Designing a minibinder against a bacterial GIY-YIG domain-containing protein

This site on a bacterial GIY-YIG domain-containing protein poses a mixed chemical problem. A binder has to cover greasy side chains, including tryptophan, leucine and isoleucine, while accommodating the amides and acids among them, which give up water reluctantly unless offered a polar partner.

Target sequence: MHKQPAVYILASKRNGTLYVGVTSDLPKRVWEHKNNLVEGFTKRYRIHILVWYELHNNMESAILREKRIKGWKRSWKLRLIESINRDWQDLYHSIVWLDSGFRPLASA

The starting design, a helical minibinder of 87 residues: MKISKEQRKKLKLILIAVKALEAAENPSDELMQKRASKVVFATKKIGVLTPEIEKYAKELAKKGLSFEEKKRILRKLISAIEKILAQ

Structure prediction before any mutation:
């Protein structure tokens, strides 16, 4: 289901190894990363914490943004993350909660 | 308004979601309406919804806002949430 284009950054830990990605289904994609269902770099280096994301109207806009961010210096990526998430909190559960509608009894 | 440690933690996550939307390039009316509704619902559920948050979420849900108007209202919503967190 193609629901919401987004650009995102995963981290292994605070100020750790970063991965920049793009998807049309952010909660599903991050869930796949967290469950080691995505082959490659993030699985090998255990990069599973969602530390930043940005919502887009369409995939073309998201893809262009992702390409720009991938080319940034590490220090620029760190500033981007900390501009919204100073404490490097894992944002996964909040996007699941917000994106799926509220389900107070399902996630105990 | 005083809030618990748990309410504060959850409100910080909601704030990050609003900031992520404010960073978006030219968000559509549909995206704004959907996210504004979710912000009201989430803040109400955790017990931190205020008239100021509700006011700016209603403004965000209006159709036909320019990109600049959407940004201005998002910044006001961010400020409303930050006032609660500063206490």
């Amino acid at each position: 289901m193609h629901k919401q284009p987004a650009v995102y950054i995963l981290a292994s830990k605070r100020n750790g190894t970063l991965y920049v990605g793009v998807t049309s289904d952010l909660p599903k994609r991050v869930w796949e990363h967290k469950n080691n269902l995505v082959e490659g770099f993030t699985k090998r280096y255990r990069i599973h914490i969602l530390v930043w994301y940005e919502l887009h109207n369409n995939m073309e806009s998201a893809i262009l943004r992702e390409k720009r961010i991938k080319g940034w210096k590490r220090s620029w990526k760190l500033r981007l993350i900390e501009s919204i998430n100073r404490d490097w909190q894992d944002l996964y559960h909040s996007i699941v909660w917000l994106d799926s509608g509220f389900r107070p009894l399902a996630s105990a | 308004m005083k809030i618990s440690k748990e309410q504060r933690k959850k409100l910080k996550l909601i704030l990050i979601a609003v900031k992520a939307l404010e960073a978006a390039e030219n968000p559509s009316d549909e995206l704004m309406q959907k996210r504004a509704s979710k912000v009201v619902f989430a803040t109400k559920k955790i017990g931190v919804l205020t008239p100021e948050i509700e006011k700016y979420a209603k403004e965000l849900a209006k159709k036909g806002l320019s990109f600049e108007e959407k940004k201005r209202i998002l910044r006001k919503l961010i400020s409303a949430i930050e006032k609660i967190l500063a206490q």

Every structure and binding outcome here comes from prediction, and none is measured. Each variant mutates the binder and is compared with the baseline, the best design up to that point.

1. Problem: Does arginine 35 to glutamine make this binder stickier to the target? Solution: Yes, it is predicted to be stickier, and the mutation is kept. Both side chains rest against target Leu55 from the binder's second helix. Since the partner is the same, a neutral amide may simply suit this hydrophobic neighbour better than a positive charge does.

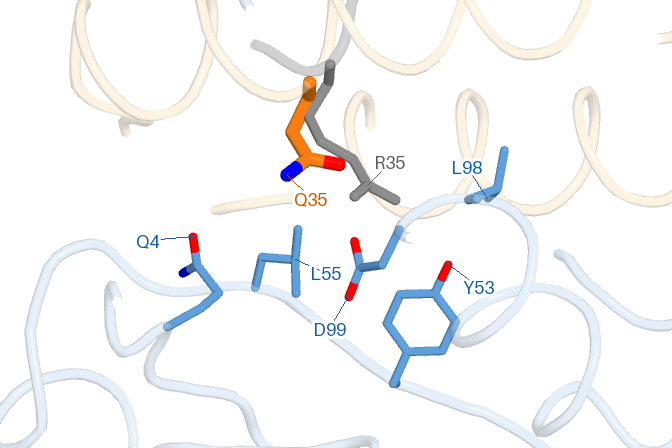
Arginine 35 to glutamine near target Tyr53, Leu55 and Leu98, with the old side chain gray, the new one orange and target residues blue. Dashes in these pictures mark polar contacts in a single prediction; only those that persist from model to model count as bonds in the text.

2. Problem: Is the variant with isoleucine 3 to leucine and proline 27 to isoleucine a stronger binder than the baseline? Solution: Yes, it is modelled as stronger, and both loop mutations carry forward. Position 3 has no lasting target contact either way. Binder Pro27 grazes target Asn57, while Ile27 also brushes Leu55, and binder Leu31 gains contact with target Gln4. The loop may sit better, though neither mutation is tested alone.

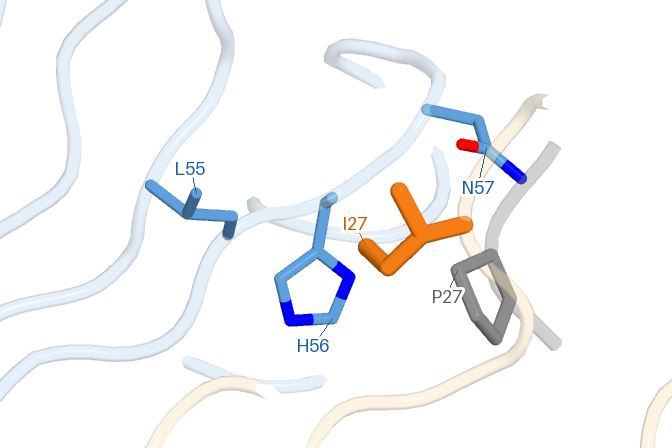
Proline 27 to isoleucine, with target Leu55, His56 and Asn57.

3. Problem: Does lysine 45 to glutamate make this a weaker binder? Solution: No, the prediction is a stronger one, which becomes the baseline. In the binder's second helix, Lys45 leans on target Trp97 and hydrogen-bonds to target Ser100. Glutamate instead hydrogen-bonds to Trp97, plausibly helping because a carboxylate is a good acceptor for the indole NH.

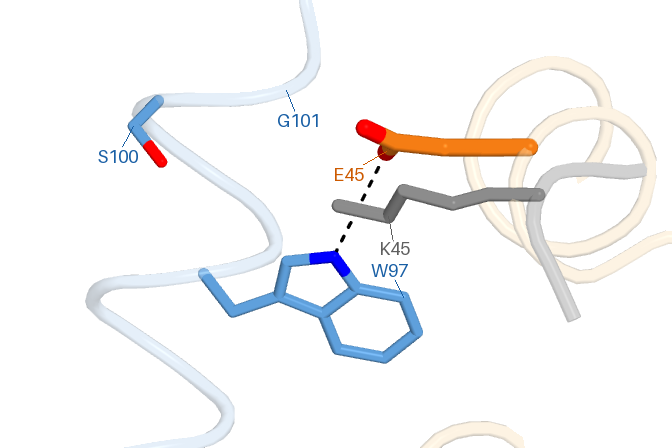
Lysine 45 to glutamate, with target Trp97, Ser100 and Gly101.

4. Problem: Does lysine 34 to histidine make the binder stickier? Solution: No, it is computed to be less sticky, so the baseline stands. This second-helix lysine has no settled partner on the target, whereas histidine lies against target His2 and Phe102. The added contact does not explain the loss, but it shows that touching more surface need not help.

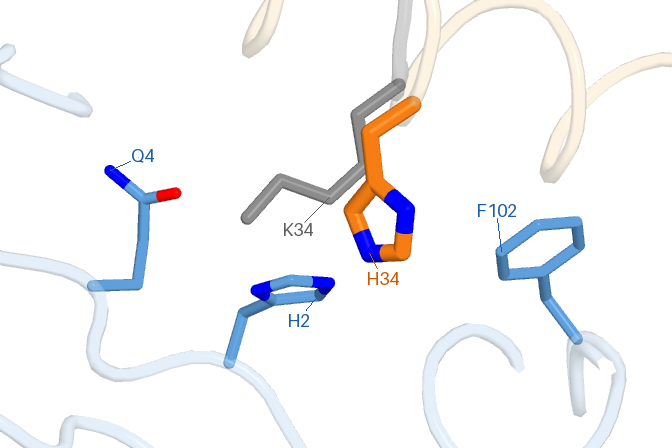
Lysine 34 to histidine, with target His2, Gln4 and Phe102.

5. Problem: Is the variant with lysine 34 to arginine and phenylalanine 67 to aspartate a stronger binder? Solution: Yes, it is predicted to be stronger, and both mutations join the baseline. Arginine, long and rich in donors, makes a hydrogen bond to target Gln4 that lysine lacks. Position 67, in the fourth helix, engages the target in neither form. The new bond is a plausible cause, but the two effects cannot be separated.

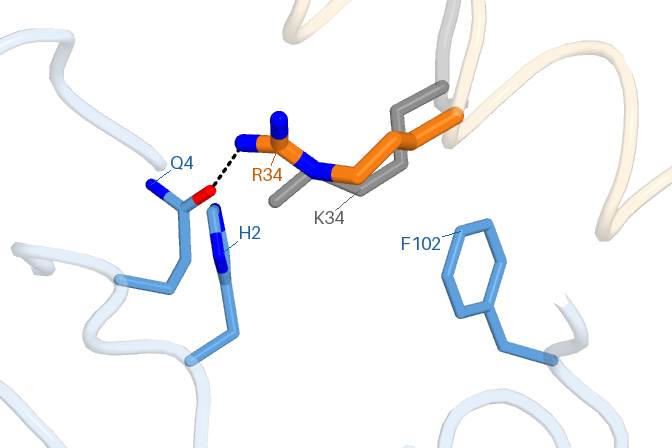
Lysine 34 to arginine, with target His2, Gln4 and Phe102.

6. Problem: Does isoleucine 27 to leucine weaken binding? Solution: Yes, modelled binding is far weaker, and isoleucine stays. Leucine still skims target Asn57 but no longer Leu55, and binder Leu31 loses target Gln4. Isoleucine branches closer to the backbone, which may hold the loop in a shape that positions Leu31.

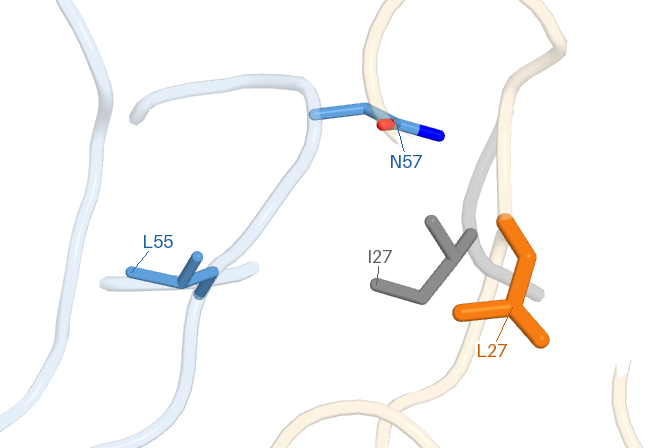
Isoleucine 27 to leucine, with target Leu55 and Asn57.

7. Problem: Does alanine 24 to valine make the binder stickier? Solution: No, it is expected to be much less sticky, and the mutation is dropped. This loop alanine lightly meets target Glu54 and Leu55. Valine presses against Glu54, while binder Leu31 parts from target Gln4. Extra greasy bulk beside an acid may push this stretch out of place.

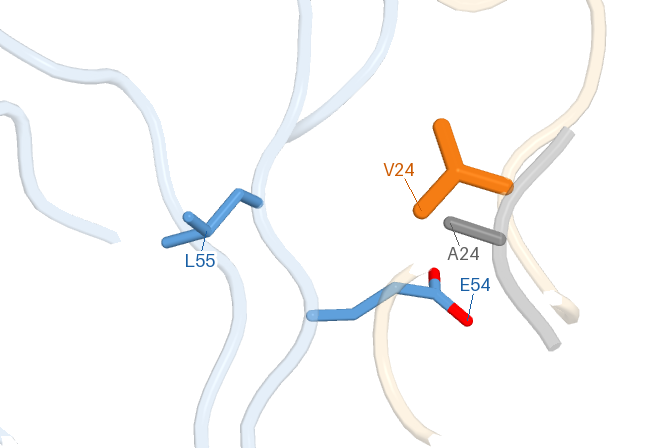
Alanine 24 to valine, with target Glu54 and Leu55.

8. Problem: Is the variant with isoleucine 14 to valine and arginine 34 to valine stronger than the baseline? Solution: No, its predicted binding is far weaker, and neither mutation is kept. In the first helix, binder Val14 still reaches target Trp97, but Val34 cannot replace arginine's hydrogen bond to target Gln4. That loss, thinner cover for the tryptophan, or both could be responsible.

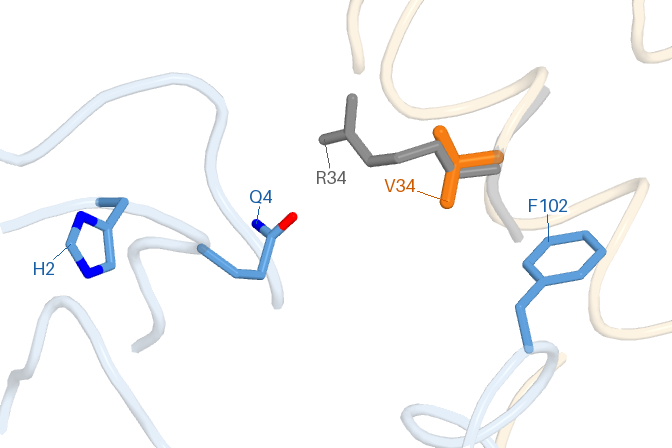
Arginine 34 to valine, with target His2, Gln4 and Phe102.

9. Problem: Does glutamine 33 to arginine make this a weaker binder? Solution: No, computed binding is about unchanged, and the baseline keeps glutamine. Neither side chain makes lasting contact with the target from this second-helix position, so the added charge probably just faces water.

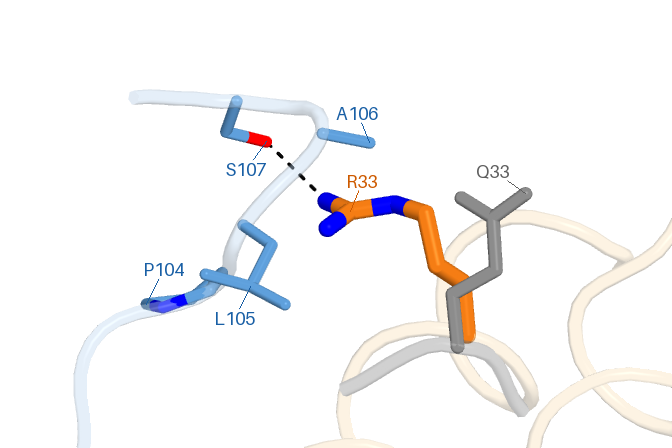
Glutamine 33 to arginine, with target Pro104, Leu105, Ala106 and Ser107.

10. Problem: Do lysine 10 to leucine and leucine 31 to serine make the binder stickier? Solution: No, it is predicted to be far less sticky, and both are discarded. In the baseline, first-helix Lys10 lies along target Trp97, and second-helix Leu31 nestles against target Gln4 and Leu55. The variant cannot be placed reliably on the target, so its contacts are unknown. Small, polar serine may forfeit leucine's hydrophobic fit, though position 10 could contribute.

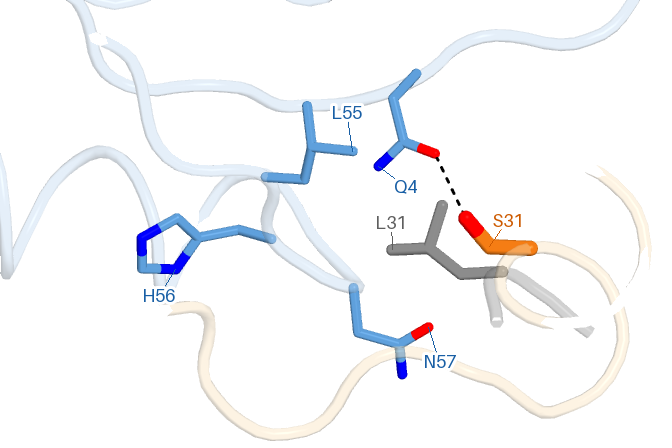
Leucine 31 to serine, with target Gln4, Leu55, His56 and Asn57.

11. Problem: Is the variant with alanine 24 to lysine and alanine 42 to methionine a stronger binder? Solution: No, it is modelled as much weaker, and both alanines stay. Binder Lys24 trades light contact for closer packing with target Glu54 and His56, while second-helix Met42 extends from target Trp97 to Leu98. However, binder Leu31 loses target Gln4, and binder Lys38 loses its salt bridge to target Asp99. Either larger side chain may wedge the surfaces apart.

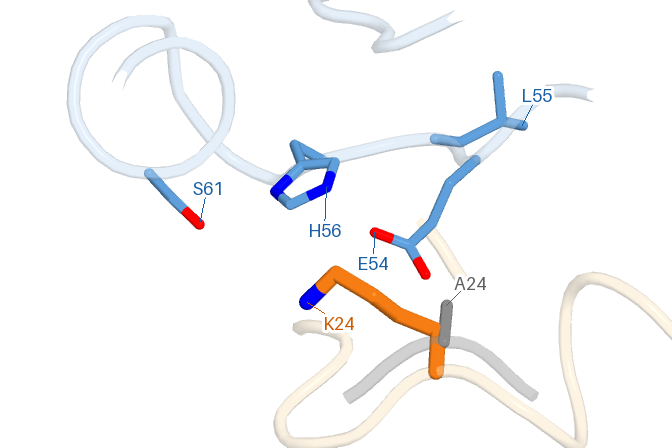
Alanine 24 to lysine, with target Glu54, Leu55 and His56.

12. Problem: Does alanine 23 to glycine weaken binding? Solution: No, predicted binding is much the same, so the baseline holds. This alanine at the end of the first helix has no regular target partner. Glycine grazes target Glu54, and binder Ala24 settles against that residue too. The closer approach may offset glycine's cost to helix stability.

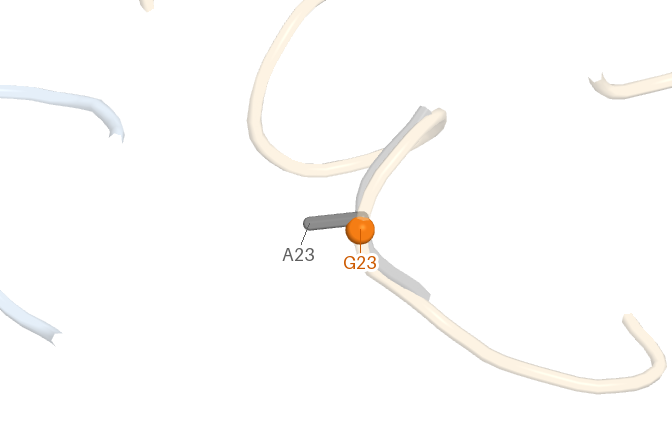
Alanine 23 to glycine, with no target residue near enough to draw.

13. Problem: Do leucine 13 to alanine and threonine 43 to serine make the binder stickier? Solution: No, it is computed to be about equally sticky, and neither is adopted. First-helix Leu13 sits against target Ser94, whereas alanine only brushes Ser94, Trp97 and Leu98. Second-helix position 43 has no stable target contact either way. Binder Lys38 loses target Leu98, and binder Glu45 loses its bond to target Trp97, suggesting that this bond is not the whole of glutamate's advantage.

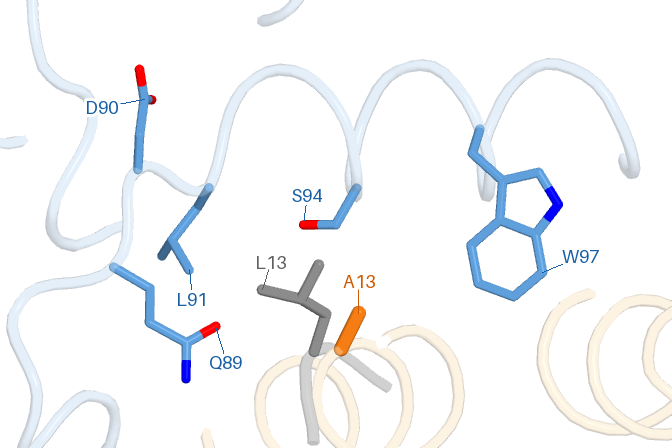
Leucine 13 to alanine, with target Gln89, Leu91, Ser94 and Trp97.

14. Problem: Is the variant with alanine 20 to glutamine and alanine 23 to lysine stronger than the baseline? Solution: No, it is expected to bind far more weakly and is set aside. In the first helix, Gln20 keeps alanine's contact with target Tyr53 and adds Glu54 and Ile84. Binder Lys23 newly reaches target Ser83 and Ile84, while binder Lys19 loses its hold on Ile84. Crowding is a reasonable inference, though neither mutation is isolated.

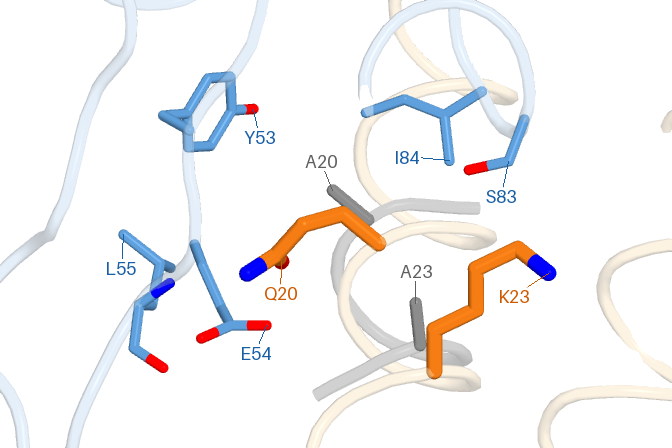
Alanine 20 to glutamine and alanine 23 to lysine, with target Tyr53, Glu54, Ser83 and Ile84.

15. Problem: Do isoleucine 14 to alanine and alanine 42 to serine make this a weaker binder? Solution: Yes, a far weaker one by prediction, and the baseline is retained. Both original residues meet target Trp97. Binder Ala14 no longer reaches it, while Ser42 keeps contact but brings a polar hydroxyl to the ring. Either change could spoil the tryptophan's hydrophobic cradle.

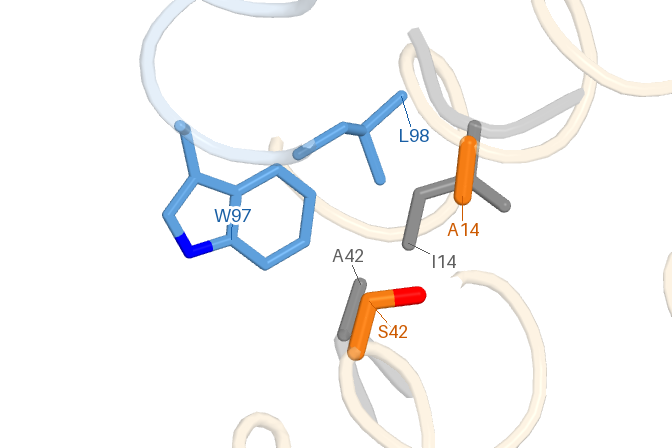
Isoleucine 14 to alanine and alanine 42 to serine, with target Trp97 and Leu98.

16. Problem: Does leucine 31 to glutamate make the binder stickier? Solution: No, it is modelled as far less sticky, and leucine remains. Leucine fits against target Gln4 and Leu55, but the glutamate variant yields no trustworthy bound arrangement. Burying a charge against Leu55 is probably costly. Together with the serine variant, this points to a need for a hydrophobic side chain here.

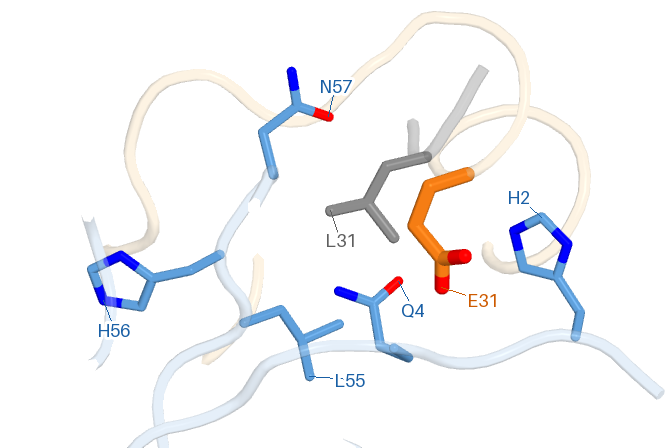
Leucine 31 to glutamate, with target Gln4, Leu55, His56 and Asn57.

The best design overall is variant 5: MKLSKEQRKKLKLILIAVKALEAAENISDELMQRQASKVVFATKEIGVLTPEIEKYAKELAKKGLSDEEKKRILRKLISAIEKILAQ

It carries isoleucine 3 to leucine, proline 27 to isoleucine, lysine 34 to arginine, arginine 35 to glutamine, lysine 45 to glutamate and phenylalanine 67 to aspartate. It is predicted to bind far better than the starting design, with a confidently modelled interface.

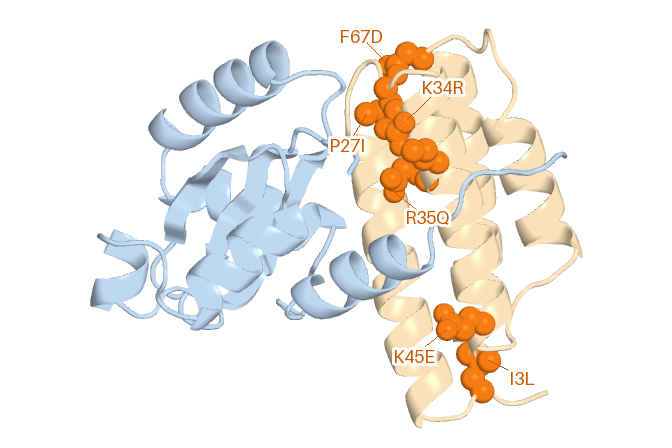
The final complex, with the target pale blue, the binder pale orange and side chains that differ from the start as orange spheres.

What does this target want from a binder? The predictions favor hydrophobic cover for target Trp97, supplied by binder Ile14, Ala42 and Ile46, with Lys10 alongside and Glu45 accepting a hydrogen bond. Around target Leu55 and Gln4, they favor a binder with hydrophobic Leu31, neutral Gln35, isoleucine over leucine at 27, and probably a long hydrogen-bond donor such as arginine at 34.

Other contacts come from positions that are never mutated, so their preferences are untested. Binder Ile16 and Lys19 cover target Ile84, binder Asn26 and Ser28 hydrogen-bond to target Asn57, and binder Lys38 pairs with target Asp99.

The predictions disfavor a polar or charged residue at binder position 31, histidine at 34 and added bulk at 24. Paired mutations also argue, less directly, against shrinking Ile14, enlarging Ala20 or Ala23, or replacing Ala42. Small residues appear to suit these close approaches, where larger ones gain contacts of their own while established ones elsewhere are lost.